# Shaping a minibinder against a Hafnia glycosyltransferase

The surface this binder covers on a glycosyltransferase from Hafnia is largely hydrophobic, made of exposed beta strands and neighboring helices. The 91-residue starting design pairs its first strand with a target strand and lays its first helix across the adjacent side chains.

Target sequence (possibly one domain of the enzyme): MKIIIINVRDIREENMEKHHSHLTITAAVIVKNEERCIARCIDSLSPVFDEIIVIDTGSQDATLAILGEPQYCQAVTLFQMTWDDDFSKPRNLAIDKAQGHYIFFIDAESIYQ

Starting binder: SDSKPPVVLYFTLVEDPEDLAKEDRVVFRVYVRPKRFDPTDEDEEEEVIDVVVSVLRKMVERYGLRFEFLIERDEDDPNVFEIYVKKPPPQ

A model of the two together, with the target as the first chain:
């Protein structure tokens, strides 16, 4: 994989409100058995994203219980489905339900504090 | 009622964000799902970059870092951006 360098000059000093102030962004998280990181993941996404969609594909640990807590239930739109070895299905569900102009698919395990 | 299809970004965090205190260490990989993304259209590229940078800035600021973004496009896949977060040089 080769890399093309794009200089992002003066973005810090420019008004960052131009294009994305009119755009809304959705975080989409597909989870199964992520009780150890899901709360931290949502806490990191809430101040940044306009909408958080979580697709649970069959958690058997505390993942769903954590998502049902008041602070997360209010912050997240939760959908549940059974995992059938096809990642396109939960992805397409998130795309169909998302209200944002941009959808960011984020791996819950990849969000650290 | 403008129901424009969303732009879908697969955001892969390659390194732990807590490692942002280290030099030049965080690489984010953003795959833009191609519907009508034209890699030669500078306005579409700029919008994607602005949105991604806005998100990354908010997430990185939680660690108290001043930073610069270096954004690179994959020569083999025009829908892939690699984003490096680095400390600015001392003044």
């Amino acid at each position: 994989m080769k890399i093309i360098i794009i200089n992002v000059r003066d973005i810090r000093e420019e008004n960052m409100e131009k294009h994305h102030s009119h755009l809304t962004i959705t975080a989409a998280v597909i989870v199964k058995n992520e009780e150890r990181c899901i709360a931290r993941c949502i806490d990191s996404l809430s101040p940044v994203f306009d909408e958080i969609i979580v697709i649970d594909t069959g958690s058997q640990d505390a993942t769903l219980a954590i998502l049902g807590e008041p602070q997360y239930c209010q912050a997240v739109t939760l959908f549940q489905m059974t995992w059938d070895d096809d990642f396109s299905k939960p992805r397409n569900l998130a795309i169909d339900k998302a209200q944002g102009h941009y959808i960011f698919f984020i791996d819950a395990e990849s969000i650290y504090q | 009622s403008d129901s424009k299809p969303p732009v879908v970004l697969y955001f892969t965090l390659v390194e732990d964000p807590e490692d942002l205190a280290k030099e030049d260490r965080v690489v984010f990989r953003v795959y833009v799902r191609p519907k009508r993304f034209d890699p030669t259209d500078e306005d579409e590229e700029e919008e994607v970059i602005d949105v991604v940078v806005s998100v990354l800035r908010k997430m990185v600021e939680r660690y108290g870092l001043r930073f610069e973004f270096l954004i690179e496009r994959d020569e083999d896949d025009p829908n892939v951006f690699e984003i490096y977060v680095k400390k600015p040089p001392p003044q």

All structures and binding changes here come from computational prediction, not measurement. Each step modifies the working design, the best so far. Residues belong to the binder unless labeled as the target's.

## 1. F11W + L13F + E47I + E82G

These replacements are predicted to weaken binding. Originally, strand residues F11 and L13 touch target F104, I106 and S110, while helix residue E47 hydrogen-bonds to target Y102. The variant cannot be placed reliably, so the cause is uncertain.

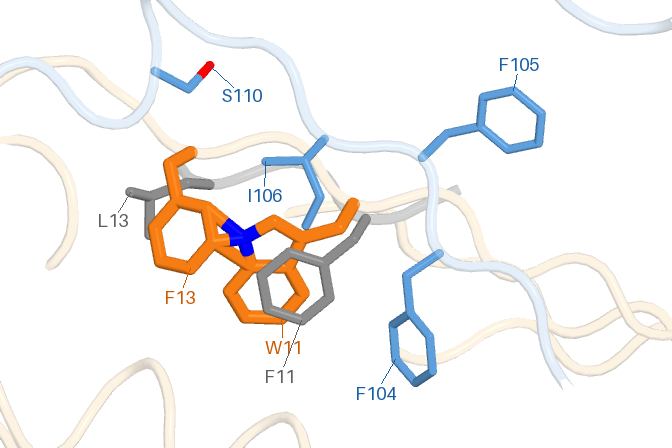
F11W + L13F near target F104, F105, I106 and S110, with old side chains gray, new ones orange and target residues blue. Each close-up shows one of several predicted models, with close polar atoms joined by dashes; the discussion ignores those that don't recur across predictions.

## 2. F11L + V53A

Predicted binding strengthens, and this pair enters the working design. Leucine, smaller but still hydrophobic, keeps phenylalanine's contacts with target F104 and I106 and its backbone bond to target F105. Helix position 53 switches from target I11 to I6, and E68 gains a hydrogen bond to target N7. Either replacement could be responsible.

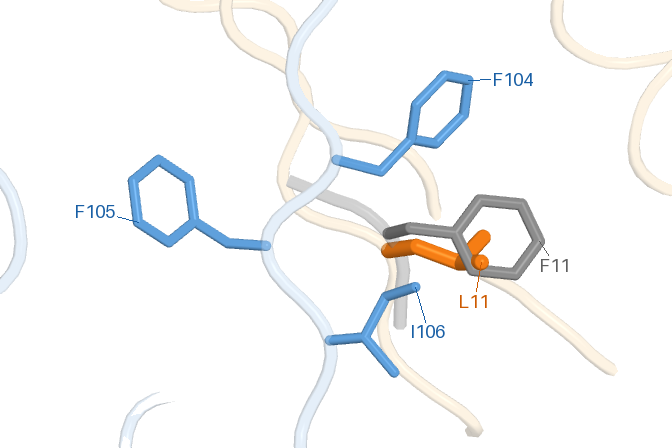
F11L beside target F104, F105 and I106.

## 3. R33K + E47K + R57H + L70N

This set is predicted to weaken binding and is dropped. The binder shifts, K47 lacks glutamate's hydrogen bond to target Y102, and polar N70 loses leucine's contact with target I5. Those losses may outweigh K33 settling against target I95 and H57 reaching target R12.

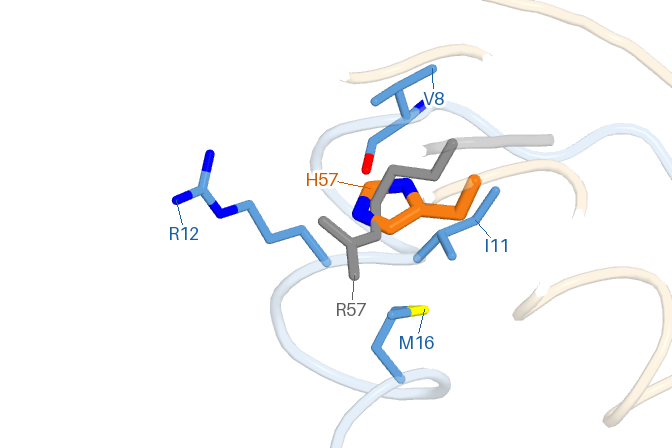
R57H among target V8, I11, R12 and M16.

## 4. S1V + L9Y + E47Y + I71V

Binding is predicted to weaken sharply. In the working design, L9 rests against target Y102 and F104, E47 bonds to that tyrosine, and third-strand I71 touches target I6. No dependable arrangement emerges for the variant, leaving the cause open.

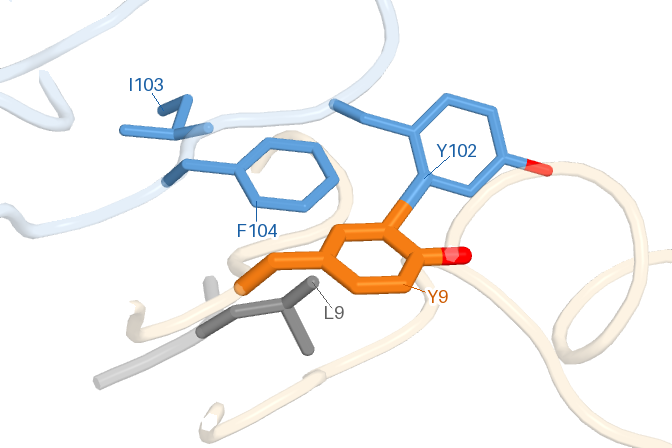
L9Y beside target Y102, I103 and F104.

## 5. P6R + V14R

The pair weakens predicted binding and is set aside. Loop position 6 trades proline's packing against target I103 for hydrogen bonds to the backbone of target I95 and A98, while R14 finds no stable partner. Hydrogen bonds lost elsewhere, from D50 to target H20 and E68 to target N7, may contribute.

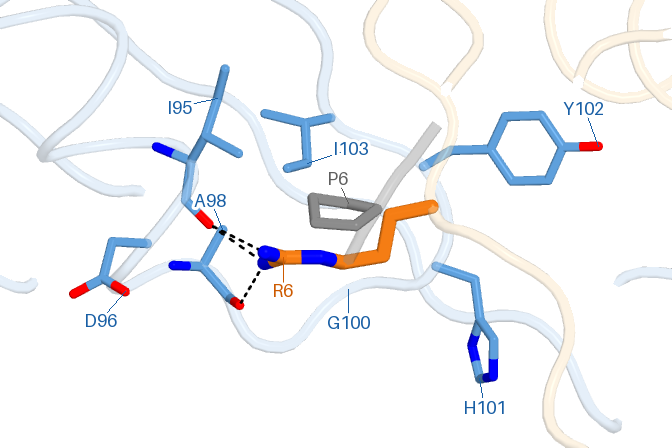
P6R near target I95, A98 and I103.

## 6. Y10F + M59F + Y63D + F69I

Together these are predicted to strengthen binding, and all are kept. Where methionine touches only target V48, helix residue F59 reaches target L45, V48 and F49, plausibly filling that hydrophobic patch better, though its effect is not isolated. F10 retains target R91 and F105. D63 has no lasting contact, and I69 stays against target V8 but loses a backbone bond to target I6.

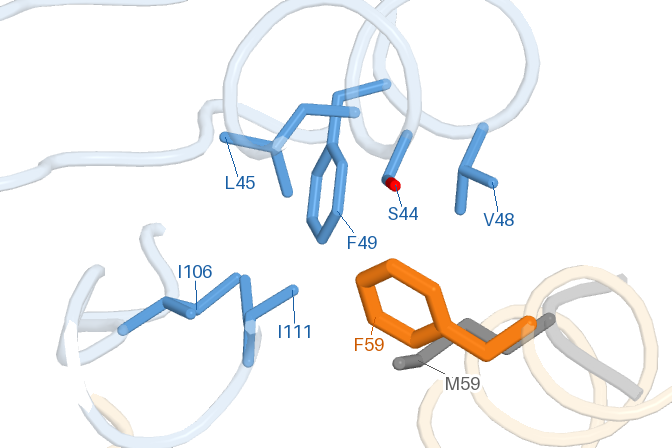
M59F among target L45, V48, F49 and I111.

## 7. L9F + P17E

Predicted binding weakens greatly, so neither is adopted. F9 still meets target Y102 and F104, but one backbone bond moves from target F105 to F104 as the binder shifts. Loop position 17 remains unengaged. Altered strand pairing may explain the loss in this combination.

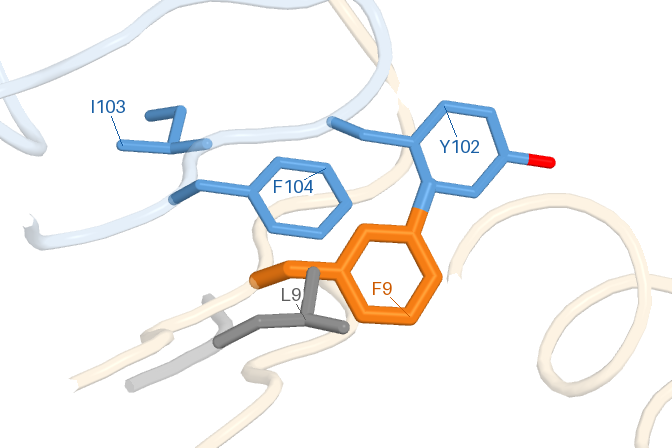
L9F with target Y102, I103 and F104.

## 8. L9D + L11K + R73L + E75V

These replacements are expected to weaken binding severely. Positions 9 and 11 lose their target contacts, backbone bonds included, and the binder repositions. L73 and V75 also lose their predecessors' faint contacts. The cost of burying two charges against a hydrophobic strand is a likely cause.

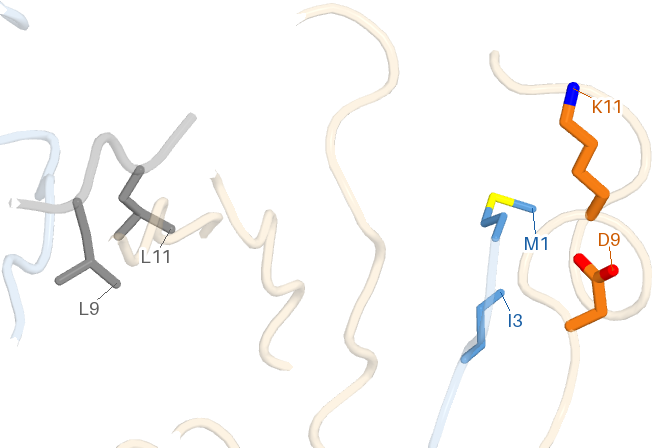
L9D + L11K with target M1 and I3, the old binder overlaid on the new pose.

## 9. V7M + R57A

The prediction is stronger binding, and both join the working design. M7 preserves valine's backbone bonds to target H101 and I103 and its packing against target Y102. Helix position 57, which grazed target V8, R9 and E13, now brushes only the first. The binder shifts, but the contacts do not explain the gain.

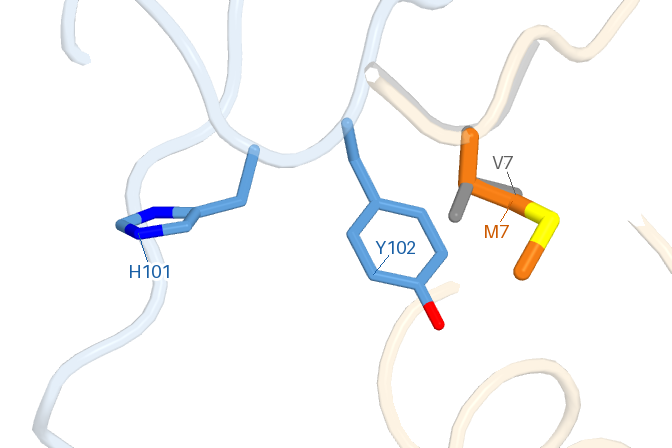
V7M beside target H101 and Y102.

## 10. F10W + E45D + V52Y + E68R

This combination is predicted to weaken binding substantially. Beforehand, F10 lies against target R91 and F105, and helix residue V52 against target F104. Larger rings might crowd these sites, but without a trustworthy structure that remains a guess.

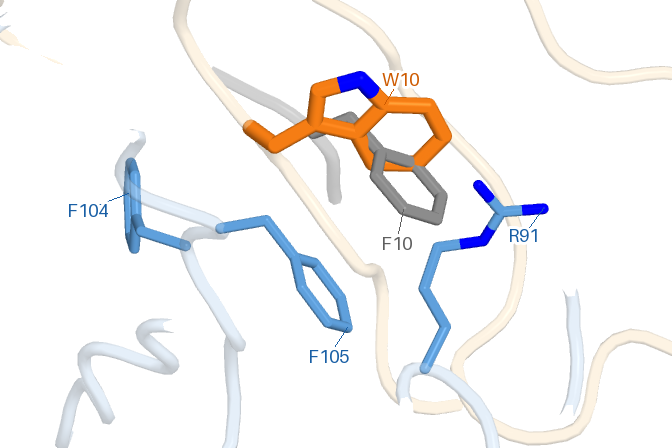
F10W near target R91, F104 and F105.

## 11. M7V + L11M + D16N + D50R

Computed binding weakens markedly. On the helix, D50's hydrogen bond to target H20 gives way to an arginine near target K18, suggesting repulsion between positive charges. The binder shifts, and position 11 packs against target F104 instead of I106. V7 keeps methionine's contacts, and N16 has no stable partner.

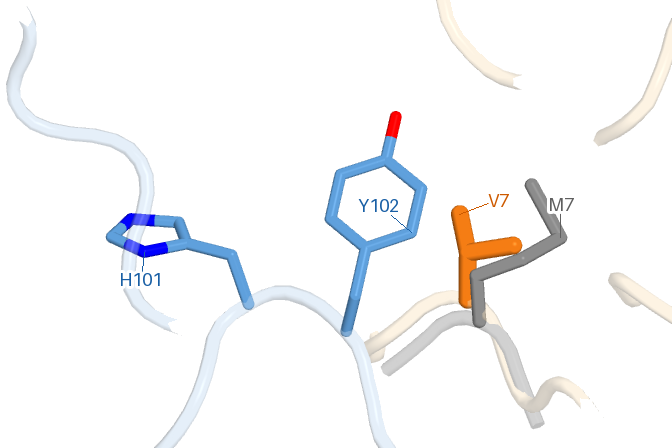
M7V next to target H101 and Y102.

## 12. D2S + M7V + R33T + I69L

Binding is predicted to weaken, leaving the working design unchanged. V7 again preserves the strand pairing, T33 loses light contact with target N92 and I95, and L69 meets target V8. S54 separates from target M16, but no clear cause stands out.

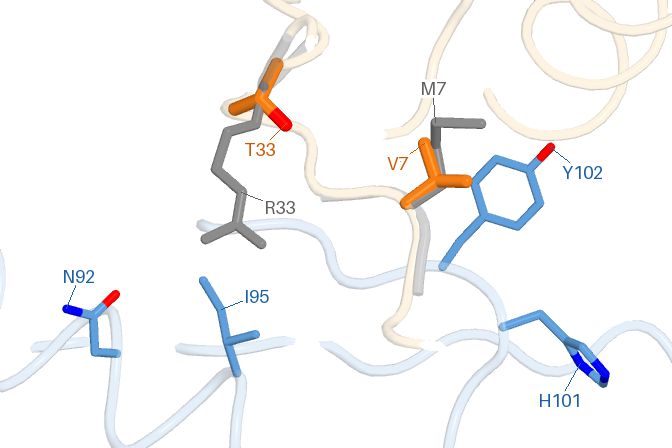
M7V + R33T with target N92, I95, H101 and Y102.

## 13. F10Y + E72A

Predicted binding is essentially unchanged, and the pair is not carried forward. Either ring at position 10 contacts target R91 and F105, suggesting that the hydroxyl matters little. Third-strand position 72 exchanges a glancing contact with target K2 for packing against target I3.

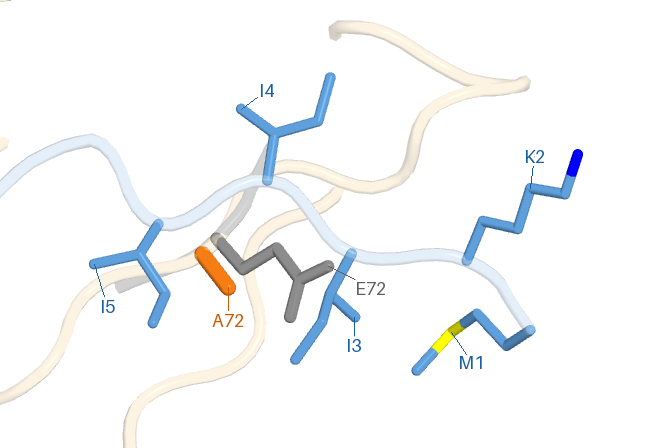
E72A alongside target M1 through I5.

## 14. P6I + E47T + I49W + K58I

A large weakening of binding is predicted. The replacements alter residues touching target I103 (P6), Y102 (E47) and V48 (K58), and add bulk at helix position 49, previously without a stable contact. The variant's placement is too uncertain to single out a cause.

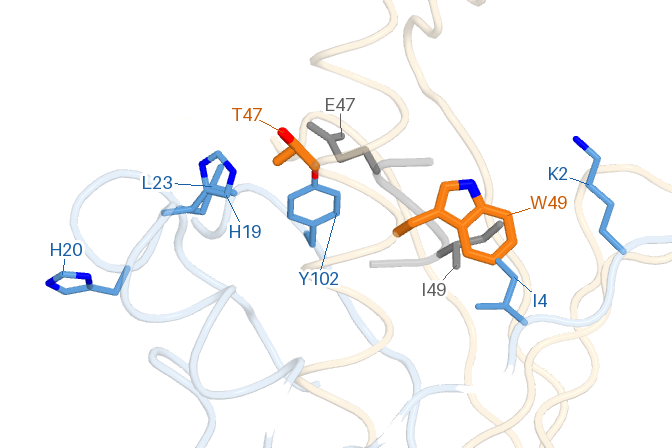
E47T + I49W near target K2, I4, H20, L23 and Y102.

## 15. E47I + R66H

This pair is predicted to weaken binding and is discarded. E47 touches target H20 and L23 and hydrogen-bonds to target Y102. Isoleucine cannot make that bond and only skims the surface, which may loosen the helix: D50 also loses its bond to target H20. Loop residue H66 merely grazes target N7 and R9.

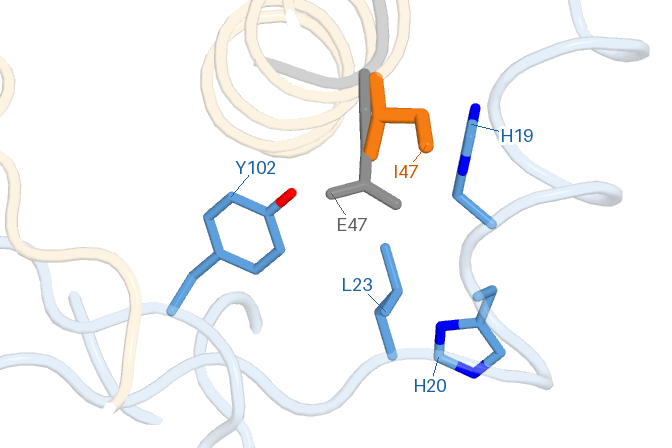
E47I among target H19, H20, L23 and Y102.

## 16. P6R + L9F + E61D + R66E

These replacements are predicted to strengthen binding and are kept. As the binder shifts, R6 gains a backbone bond to target H101 while M7 loses one, and K4 forms a salt bridge with target D96. Position 61's salt bridge moves from target R9 to R12, and E66 brushes target R9. Unlike in step 7, F9 preserves the backbone bonds to target I103 and F105. P6R and L9F each appeared in a losing variant, so their value seems to depend on context.

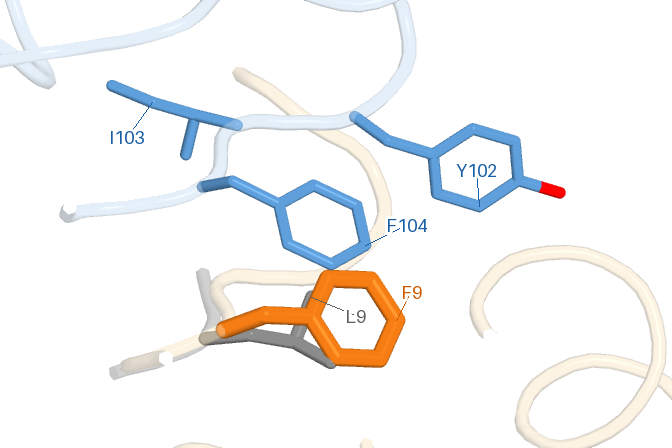
L9F against target Y102, I103 and F104.

## The final design

Step 16 gives the best design overall, predicted to bind far more strongly than the start.

Final binder: SDSKPRMVFFLTLVEDPEDLAKEDRVVFRVYVRPKRFDPTDEDEEEEVIDVVASVLAKFVDRDGLEFEILIERDEDDPNVFEIYVKKPPPQ

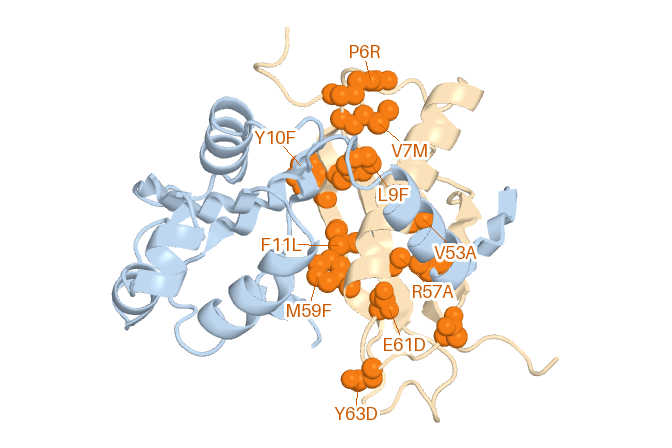
The final complex, with the target pale blue, the binder pale orange and side chains that differ from the start as orange spheres.

## What this target wants

The predictions favor backbone pairing along two strands: binder positions 6 to 11 with target H101, I103 and F105, and positions 67 to 73 with target K2, I4, I6 and V8. On the first strand they favor hydrophobic side chains: methionine at 7, leucine or (depending on context) phenylalanine at 9, phenylalanine or tyrosine at 10, and leucine at 11.

On the helix, the favored design has valines at 51, 52 and 55 against target F104, small alanines at 53 and 57, and phenylalanine at 59 in the patch around target V48. Glutamate at 47 hydrogen-bonds to target Y102, and every variant replacing it fares worse. Loop charges K4 and D61 complement target D96 and R12.

The predictions argue against charges at 9 and 11, a positive residue at 50, and possibly extra bulk at 10 and 52. Because every step combines replacements, each of these preferences remains an inference.